Engineer: What is the target, and where is its site?

Analyst: It is a DUF1905 domain-containing protein from Erysipelotrichales, possibly just one domain of it. The site spans several strands, their neighbouring loops and a short helical stretch.

Engineer: The target sequence is MIYTFTENLYRQGNRYFIRIPFNVWETCNQKGMLPVRVTVEDTVFECKLISKGAGTYFIPVSKAVVQQLNSEVSYLFRLKSSVN

The starting antibody Fv is VH: QVQLTESGPGLVAPSQSLSITCTVSGFSLTRYNVHWVRQPPGKGLEWLVVIYRGGTADYNSALKSRLSISKDNSKSQVFLKMNSLQTDDTAMYYCARKQSNNYWGQGTTLTVSS VL: DIELTQSPATLSVTPGDSVSLSCRASQSIGDDLHWYQQKSHESPRLLIKYESILESGIPSRFSGSGSGTDFTLSINSVETEDFGMYFCQQLGIESLTFGGGTKLEIK

Predicted starting complex, target first:
């Protein structure tokens, strides 16, 4: 399944992440450690989502990826499962 | 208006180095990435490299040992260098911006001939 | 590296025919696949982004579909201006590749 959404990049200290704007447990019927492939603009990366409980998840974004993006406000994300 | 314009030497001898320049207007190199793509005569498209807004780059793995890319943000110029040219490097060379909208230059022809 | 195989290499048609062009990836790439058109002596033009999203200004006779490894560009009722080369392109981690292309030519 491919999920698309527009969100802002957040910075907390030296870390960057994006909040997934839907409940992952309800929408994706998945829990636990979630490996994903993320596409934004002409950049693709893989990561494991960060759970904050109750189906709330965040995408961790490396500084290197941030330097590839053309906007500092909001981005259209294409999220898809990274099969093992 | 967004515009990319390639410029280069046209003709180069084998074993020499290529230097080509992409001059951009209508956008900032501090916000957008620039790609290089080549096309040998009568053949398909081959992606070469991207230089990111932050200054890092990713290269086509088959050509990485011969390619380097840099830019001067204040001059709105991107510089591609390719070493050890051979006749099969003869191609049209394009620079492109592929973010938000897709813009390509007109291309510049490189002929590698003895 | 991900390989893209386009078929057929050449497709000869009469204006008004409907056609499908194939692009196959060596491994799953989700919807990270773009389609380009290139007319003679011109720069490439983006037609379809992310498998199925029509680029602004592209006629609705063009469409894209696929399933992670098998992708199709369809042209309903080919017009004379549609003849030329068609390339698929994947977006990968730290890399991009183009398919070998399909030539759409007049029969």
């Amino acid at each position: 399944m491919i999920y698309t959404f527009t969100e802002n990049l957040y910075r907390q200290g030296n870390r960057y992440f994006i909040r997934i704007p839907f409940n992952v447990w309800e929408t994706c019927n998945q829990k636990g450690m979630l490996p994903v492939r993320v596409t934004v603009e002409d950049t693709v990366f893989e990561c494991k989502l960060i759970s904050k409980g109750a189906g709330t998840y965040f995408i961790p974004v490396s500084k290197a990826v941030v330097q590839q993006l053309n906007s500092e406000v909001s981005y259209l994300f294409r999220l898809k499962s990274s099969v093992n | 208006q967004v515009q990319l314009t390639e410029s280069g030497p046209g003709l180069v001898a084998p074993s020499q180095s290529l230097s080509i320049t992409c001059t951009v207007s209508g956008f900032s190199l501090t916000r957008y990435n620039v790609h290089w793509v080549r096309q040998p005569p009568g053949k398909g498209l081959e992606w070469l490299v991207v230089i990111y807004r932050g200054g890092t780059a990713d290269y086509n793995s088959a050509l990485k040992s011969r390619l380097s890319i840099s830019k001067d943000n204040s001059k709105s110029q991107v510089f591609l260098k390719m070493n050890s040219l051979q006749t099969d490097d003869t191609a049209m060379y394009y620079c492109a911006r592929k973010q938000s909208n897709n813009y390509w230059g007109q291309g510049t022809t490189l002929t590698v001939s003895s | 590296d991900i390989e893209l195989t386009q078929s057929p290499a050449t497709l000869s048609v009469t204006p008004g025919d409907s056609v499908s062009l194939s692009c196959r990836a060596s491994q799953s790439i989700g919807d990270d696949l773009h389609w380009y058109q290139q007319k003679s002596h011109e720069s490439p033009r983006l037609l379809i982004k992310y498998e199925s999203i029509l680029e602004s200004g592209i006629p609705s006779r063009f469409s894209g579909s696929g399933s992670g490894t098998d992708f199709t560009l369809s042209i309903n009722s080919v017009e004379t201006e549609d003849f030329g080369m068609y390339f698929c392109q994947q977006l990968g981690i730290e890399s991009l590749t183009f398919g070998g292309g399909t030539k759409l030519e007049i029969k």

Analyst: Numbering is sequential along each chain. H: and L: mark the antibody's heavy and light chains, and unprefixed residues are the target's. All structures and outcomes are computed, not measured. The template is the best design so far.

Engineer: The first trial is H:G54T, in CDR-H2, where glycine makes a backbone-to-backbone hydrogen bond with Gln67. What would you expect it to do to binding?

Analyst: Probably little, so the template stays. Threonine loses the bond but rests against Gln67, perhaps an even trade.

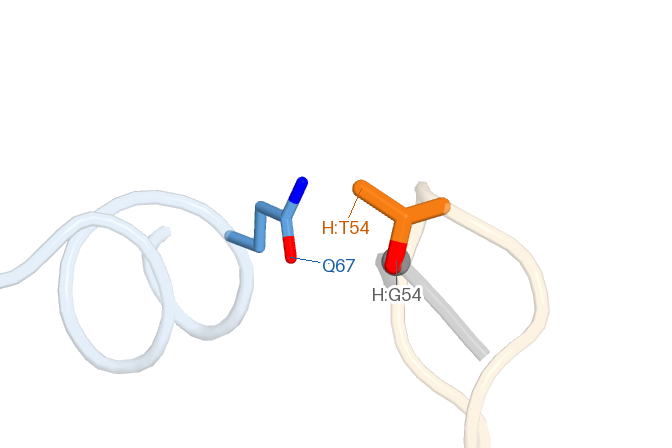
H:G54T beside Gln67, with the old side chain gray, the new one orange and target residues blue. Dashes in these pictures mark polar contacts in a single prediction; the text goes by what most predictions agree on, which may be fewer bonds.

Engineer: H:Ser100 in CDR-H3 hydrogen-bonds to Asn70, and the backbone of L:Leu91 in CDR-L3 to Arg37. Is binding better after H:S100R with L:L91I?

Analyst: No, it is predicted to be far worse. No reliable pose emerges, and this trial cannot separate the two replacements.

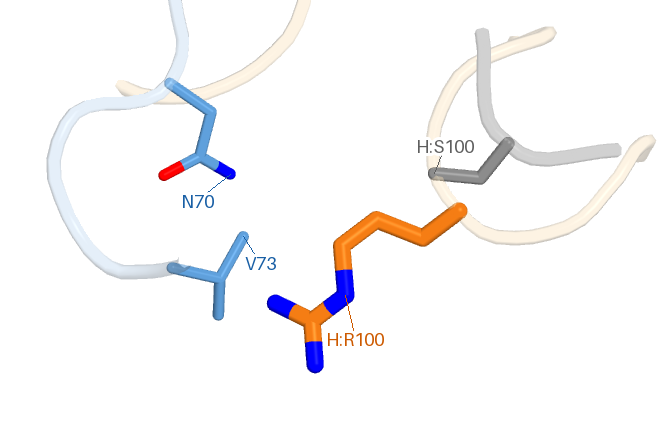
H:S100R with Asn70 and Val73.

Engineer: H:Tyr52 in CDR-H2 lies against Gln68. Where does H:Y52L land relative to the template?

Analyst: Far below it in the predictions, with no dependable placement. Leucine, branched and wholly nonpolar, may be a poor neighbour for this polar helix residue.

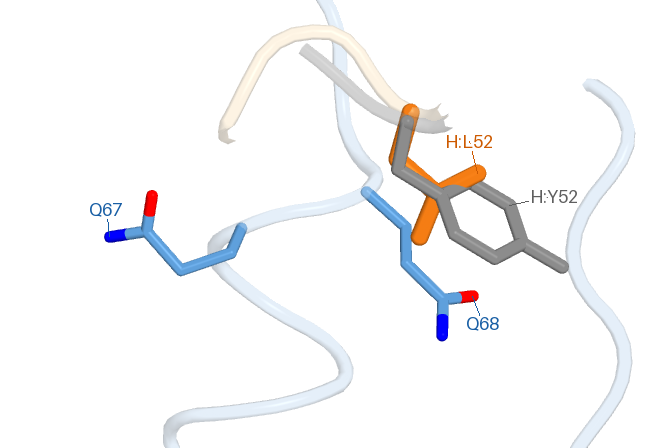
H:Y52L laid onto the earlier pose, with Gln67 and Gln68.

Engineer: H:Asn33 in CDR-H1 hydrogen-bonds to Asp42 and the Gln68 backbone. H:Gln99 in CDR-H3 bonds to Glu41 and touches Asp42. H:N33Q with H:Q99H: keep or toss?

Analyst: Toss; predicted binding is far worse and the pose is uncertain. Lengthening one amide and swapping the other for a ring could misalign these bonds, though either alone might be responsible.

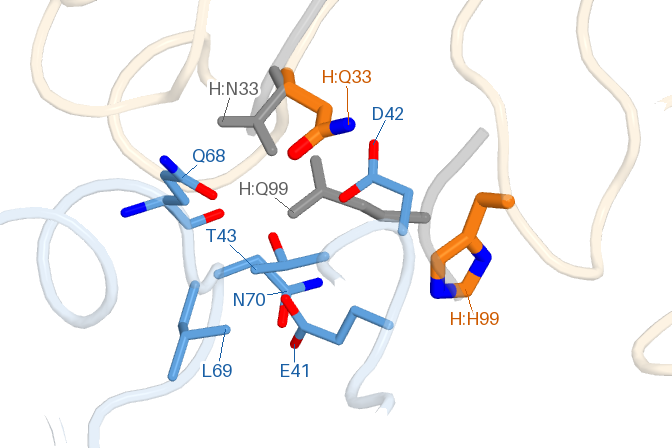
H:N33Q and H:Q99H laid onto the earlier pose, near Glu41, Asp42 and Gln68.

Engineer: Would H:Y52H with H:S100R destabilise the complex? The old residues contact Gln68 and Asn70, respectively.

Analyst: No, it is predicted to be more stable, and both enter the template. Histidine still meets Gln68. Arginine forms a salt bridge and a backbone hydrogen bond with Glu41, bonds to the Ser74 backbone, and lies along Val73 and Tyr75, while H:Tyr32 leaves Asn70. A long cation plausibly suits this acidic loop, but neither replacement is isolated.

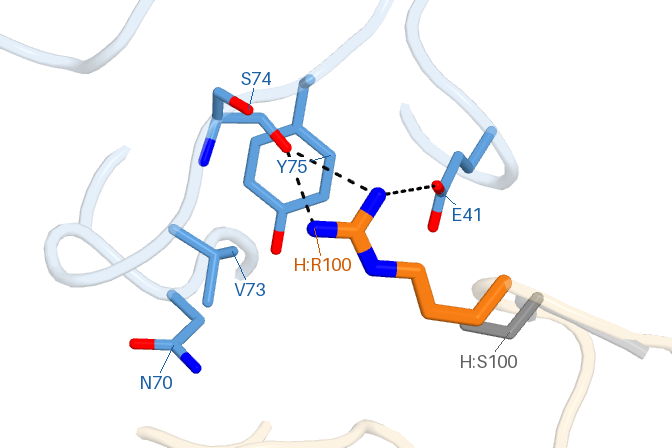
H:S100R among Glu41, Asn70, Val73, Ser74 and Tyr75.

Engineer: L:Leu91 now touches Asp42 besides bonding to Arg37. Is binding preserved, improved or reduced following L:L91I alone?

Analyst: Greatly reduced, by prediction, with no trustworthy pose. Isoleucine branches next to the backbone, which may disturb the loop's approach to Arg37. This could also explain the earlier paired result.

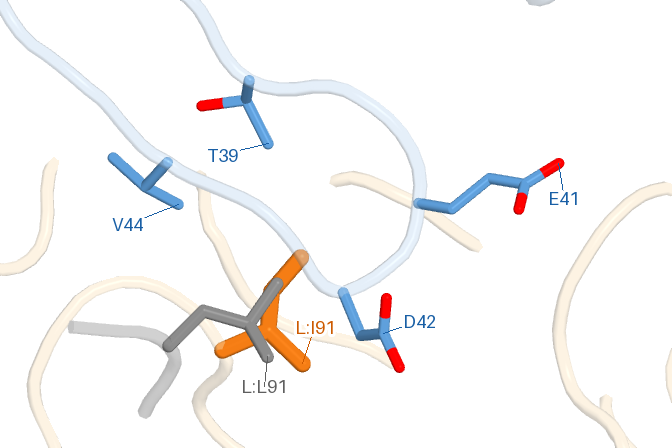
L:L91I near Thr39, Glu41, Asp42 and Val44.

Engineer: L:Gly30 in CDR-L1 has no consistent target contact. What should L:G30W do to binding?

Analyst: It is predicted to strengthen it, and is carried forward. Tryptophan reaches Ile2, Arg37, Lys80, Ser81 and Ser82. Its broad ring probably covers unused surface, including the long aliphatic stems of arginine and lysine.

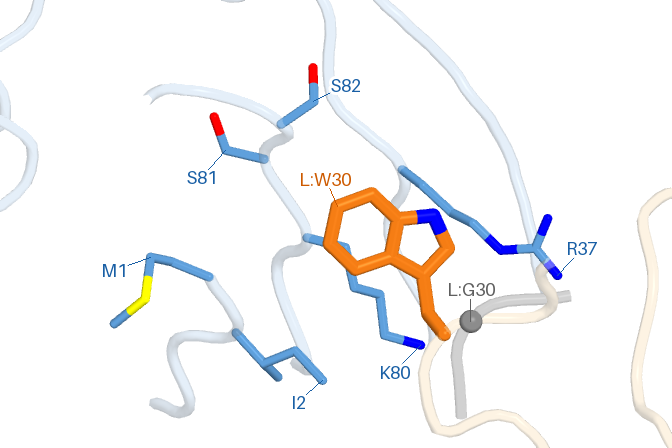
L:G30W with Ile2, Arg37, Lys80, Ser81 and Ser82.

Engineer: H:Arg31 in CDR-H1 grazes Asn70 and Val73, while L:Ile93 in CDR-L3 sits on Val44 and Glu46. Is binding better after H:R31T with L:I93T?

Analyst: No, the prediction is worse. H:Thr31 touches Asn70, but L:Thr93 makes no lasting contact. The Arg37 backbone bond passes from L:Leu91 to L:Gly92, and H:Arg100 loses its salt bridge. Lost nonpolar cover on Val44 may contribute, though both replacements remain suspects.

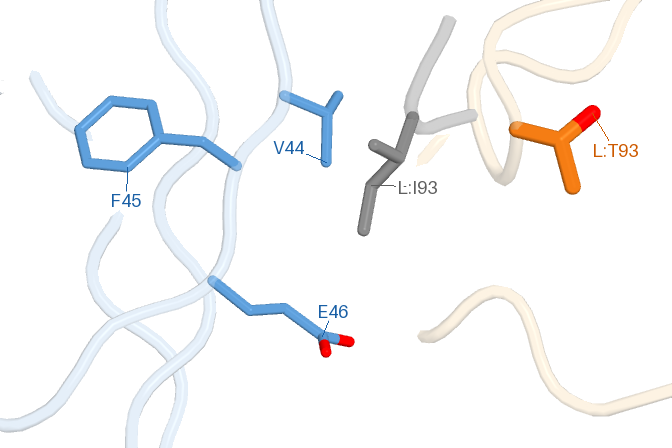
L:I93T beside Val44, Phe45 and Glu46.

Engineer: In this template, L:Leu91 bonds to Arg37 and touches both Asp42 and Val44. Where does L:L91I land here?

Analyst: Far below the template, as modelled. The pose shifts, isoleucine only brushes Thr39, Glu41 and Val44, and L:Ile93 loses Val44 and Glu46. Branching near the backbone seems to unseat the loop.

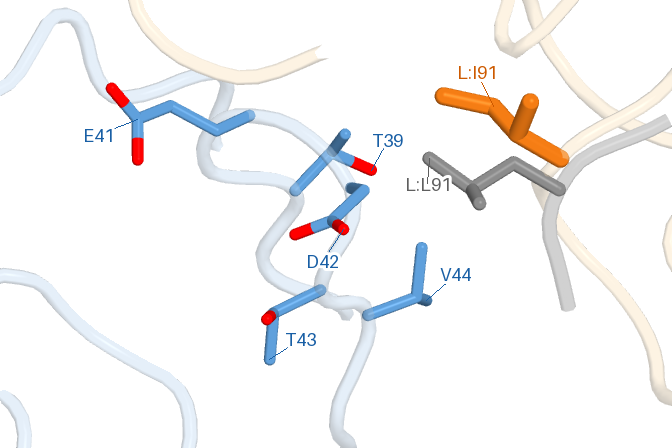
L:L91I with Thr39, Glu41, Asp42 and Val44.

Engineer: L:Asp31 in CDR-L1 touches Ile2 and forms salt bridges with Arg78 and Lys80. L:D31S: keep or toss?

Analyst: Toss; predicted binding worsens. Serine manages a hydrogen bond to Arg78, but a short neutral group probably cannot replace an acid between two positive charges.

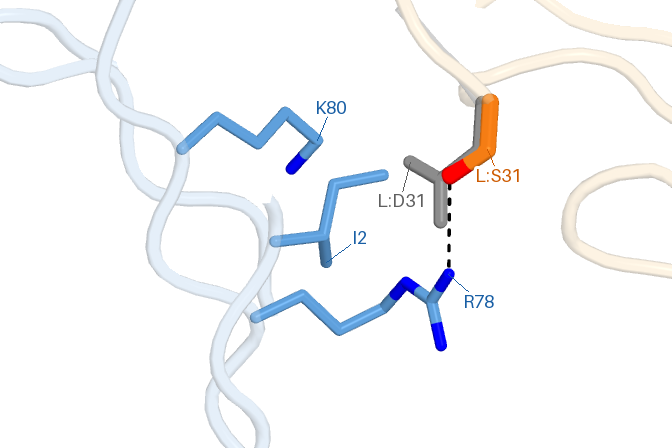
L:D31S with Ile2, Arg78 and Lys80.

Engineer: Its neighbour L:Asp32 pairs with Arg37 and Lys80 and hydrogen-bonds to Thr39. Would L:D32N destabilise the complex?

Analyst: Yes, severely in the predictions, which find no convincing pose. Asparagine is nearly the same shape, so the missing charge is the likely cause.

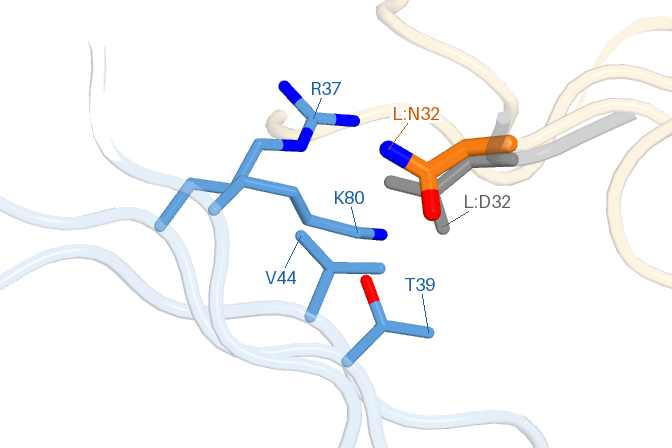
L:D32N laid onto the earlier pose, near Arg37, Thr39 and Lys80.

Engineer: H:Gly54 bonds to the Gln67 backbone, and L:Leu91 contacts Arg37, Asp42 and Val44. Is binding preserved, improved or reduced following H:G54R with L:L91M?

Analyst: It is predicted to be reduced. Arginine touches Gln67 without the backbone bond. Methionine, unbranched, retains leucine's contacts, and H:Tyr32 and H:Gln99 gain hydrogen bonds. The contacts don't clearly explain the decline or assign it to either replacement.

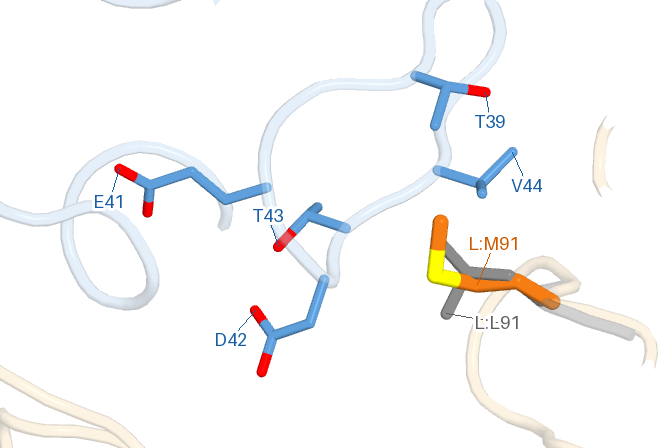
L:L91M near Thr39, Asp42 and Val44.

Engineer: L:Tyr50 in CDR-L2 rests on Thr39 and Arg78 and bonds to the Glu41 backbone. L:Gly92 skims Arg37 and Val44. What would you expect from L:Y50F with L:G92L?

Analyst: Much weaker predicted binding, without a settled pose. Phenylalanine lacks the hydrogen-bonding hydroxyl, and leucine may crowd CDR-L3. Either could matter.

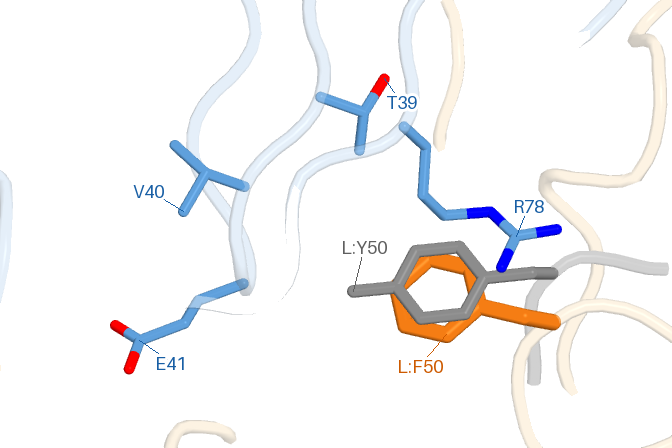
L:Y50F with Thr39, Val40, Glu41 and Arg78.

Engineer: L:Leu96 in CDR-L3 has no regular contact with the target. Is binding better after L:L96H?

Analyst: Better, yes, by prediction, and it joins the template. Histidine only just reaches Asp42, while H:Arg53 loses Gln67 and L:Leu91 loses Val44. A polar ring may suit the nearby acid, but these contacts hardly explain the gain.

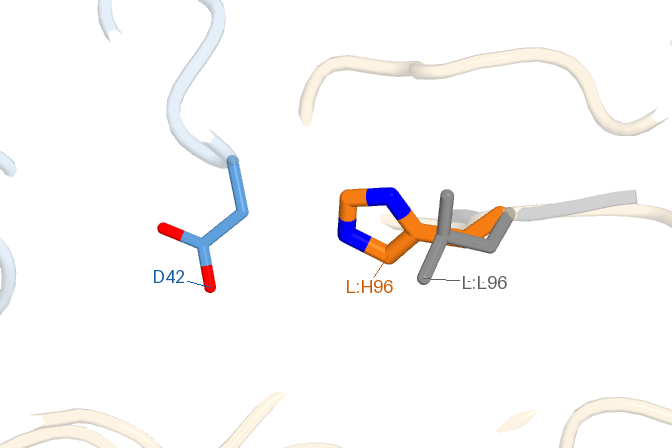
L:L96H near Asp42.

Engineer: L:Ile93 still covers Val44 and Glu46. Where does L:I93T land on its own?

Analyst: Far below the template in the predictions. Threonine again loses touch with the target, the Arg37 bond again moves to L:Gly92, and H:Arg53 leaves Gln68. This strand appears to need the larger nonpolar side chain.

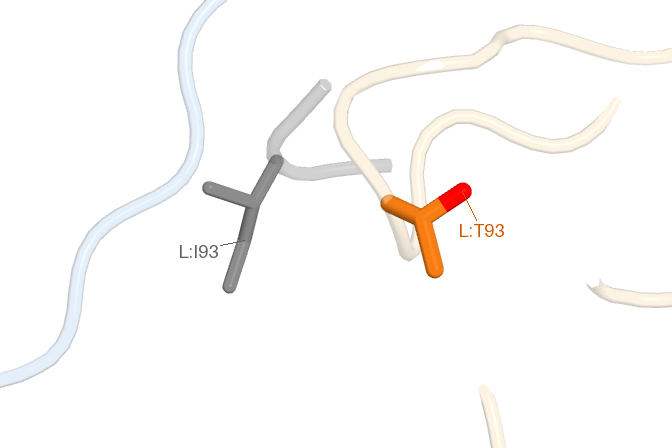
L:I93T with the old binder laid onto the new pose, and no target residue close enough to draw.

Engineer: H:Asn33 bonds to Asp42 and the Gln68 backbone. H:N33D: keep or toss?

Analyst: Toss; predicted binding falls sharply. Aspartate puts a negative charge beside Asp42 and cannot donate asparagine's hydrogen bonds. H:Gln99 gains a bond to Asp42, but H:Gly54 and H:Thr56 lose Gln67. Repulsion is the likely cause.

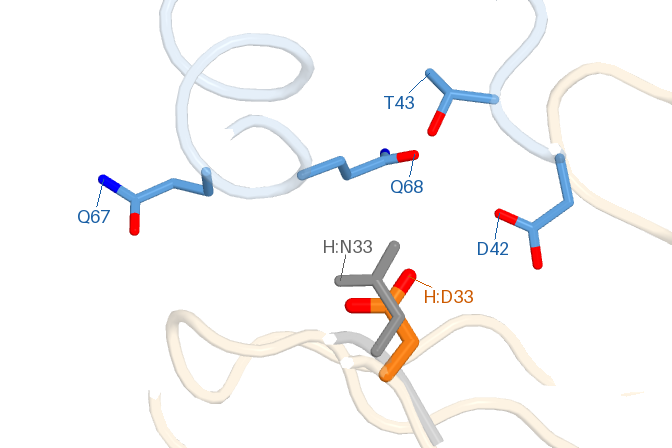
H:N33D near Asp42, Gln67 and Gln68.

Engineer: H:His52 lies against Gln68. Would H:H52S destabilise the complex?

Analyst: No, predicted stability is about the same, and histidine stays. Serine touches Gln67 and Gln68 and bonds to the Gln67 backbone. Neighbours gain helix contacts, while H:Arg100 loses its salt bridge. A ring seems unnecessary here, and polar character may matter more.

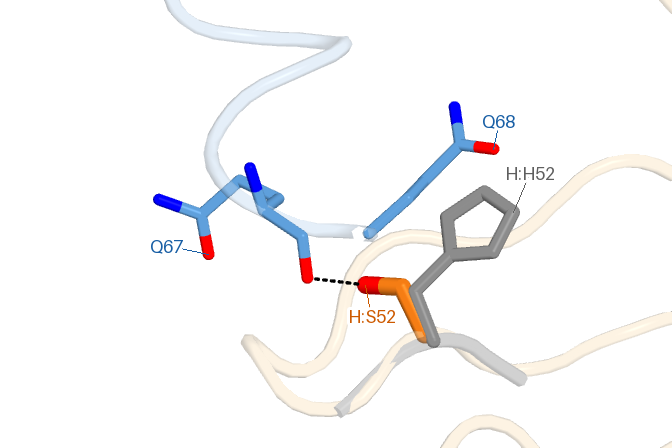
H:H52S with Gln67 and Gln68.

Engineer: L:Asp31 contacts Ile2, Arg78 and Lys80. Is binding preserved, improved or reduced following L:D31E?

Analyst: Roughly preserved, as computed, so aspartate remains. Glutamate keeps both salt bridges and lies against all three residues. Given the serine result, charge seems more important than length.

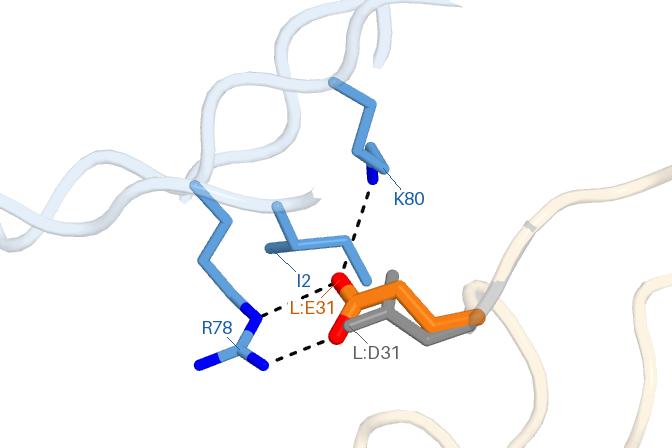
L:D31E with Ile2, Arg78 and Lys80.

Engineer: Which design is best overall?

Analyst: The one carrying H:Y52H, H:S100R, L:G30W and L:L96H. It is predicted to bind far better than the start, with a confidently modelled interface.

Its sequence is VH: QVQLTESGPGLVAPSQSLSITCTVSGFSLTRYNVHWVRQPPGKGLEWLVVIHRGGTADYNSALKSRLSISKDNSKSQVFLKMNSLQTDDTAMYYCARKQRNNYWGQGTTLTVSS VL: DIELTQSPATLSVTPGDSVSLSCRASQSIWDDLHWYQQKSHESPRLLIKYESILESGIPSRFSGSGSGTDFTLSINSVETEDFGMYFCQQLGIESHTFGGGTKLEIK

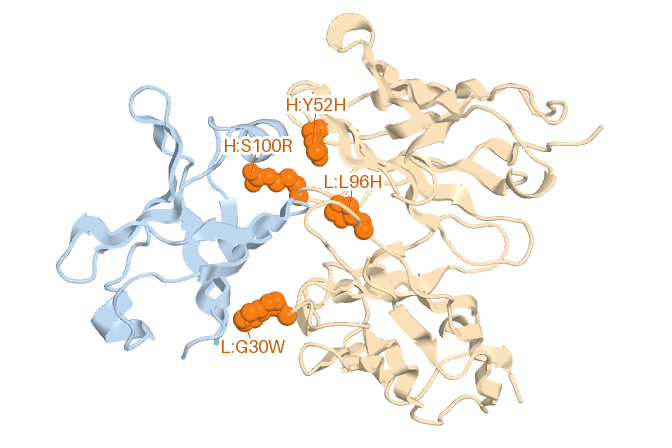
The final complex, target pale blue and binder pale orange, with side chains that differ from the start as orange spheres.

Engineer: What does this target want from a binder?

Analyst: The predictions favor matching its two charged patches. Arg37, Arg78 and Lys80 call for aspartate at L:32 and either acid at L:31, with tryptophan at L:30 covering the adjacent surface. Glu41 and Asp42 suit hydrogen-bond donors and positive charge: H:Asn33, H:His35, H:Gln99, H:Arg100 and L:Tyr50, with L:His96 nearby.

Between the patches, they favor leucine at L:91 and isoleucine at L:93 over Val44. Along the helix, H:Arg53 bonds to the Val66 and Leu69 backbones, H:52 accepts histidine or serine, and H:54 glycine or threonine.

They argue against neutralising the CDR-L1 acids, placing an acid at H:33 beside Asp42, or using leucine at H:52, isoleucine at L:91 or threonine at L:93.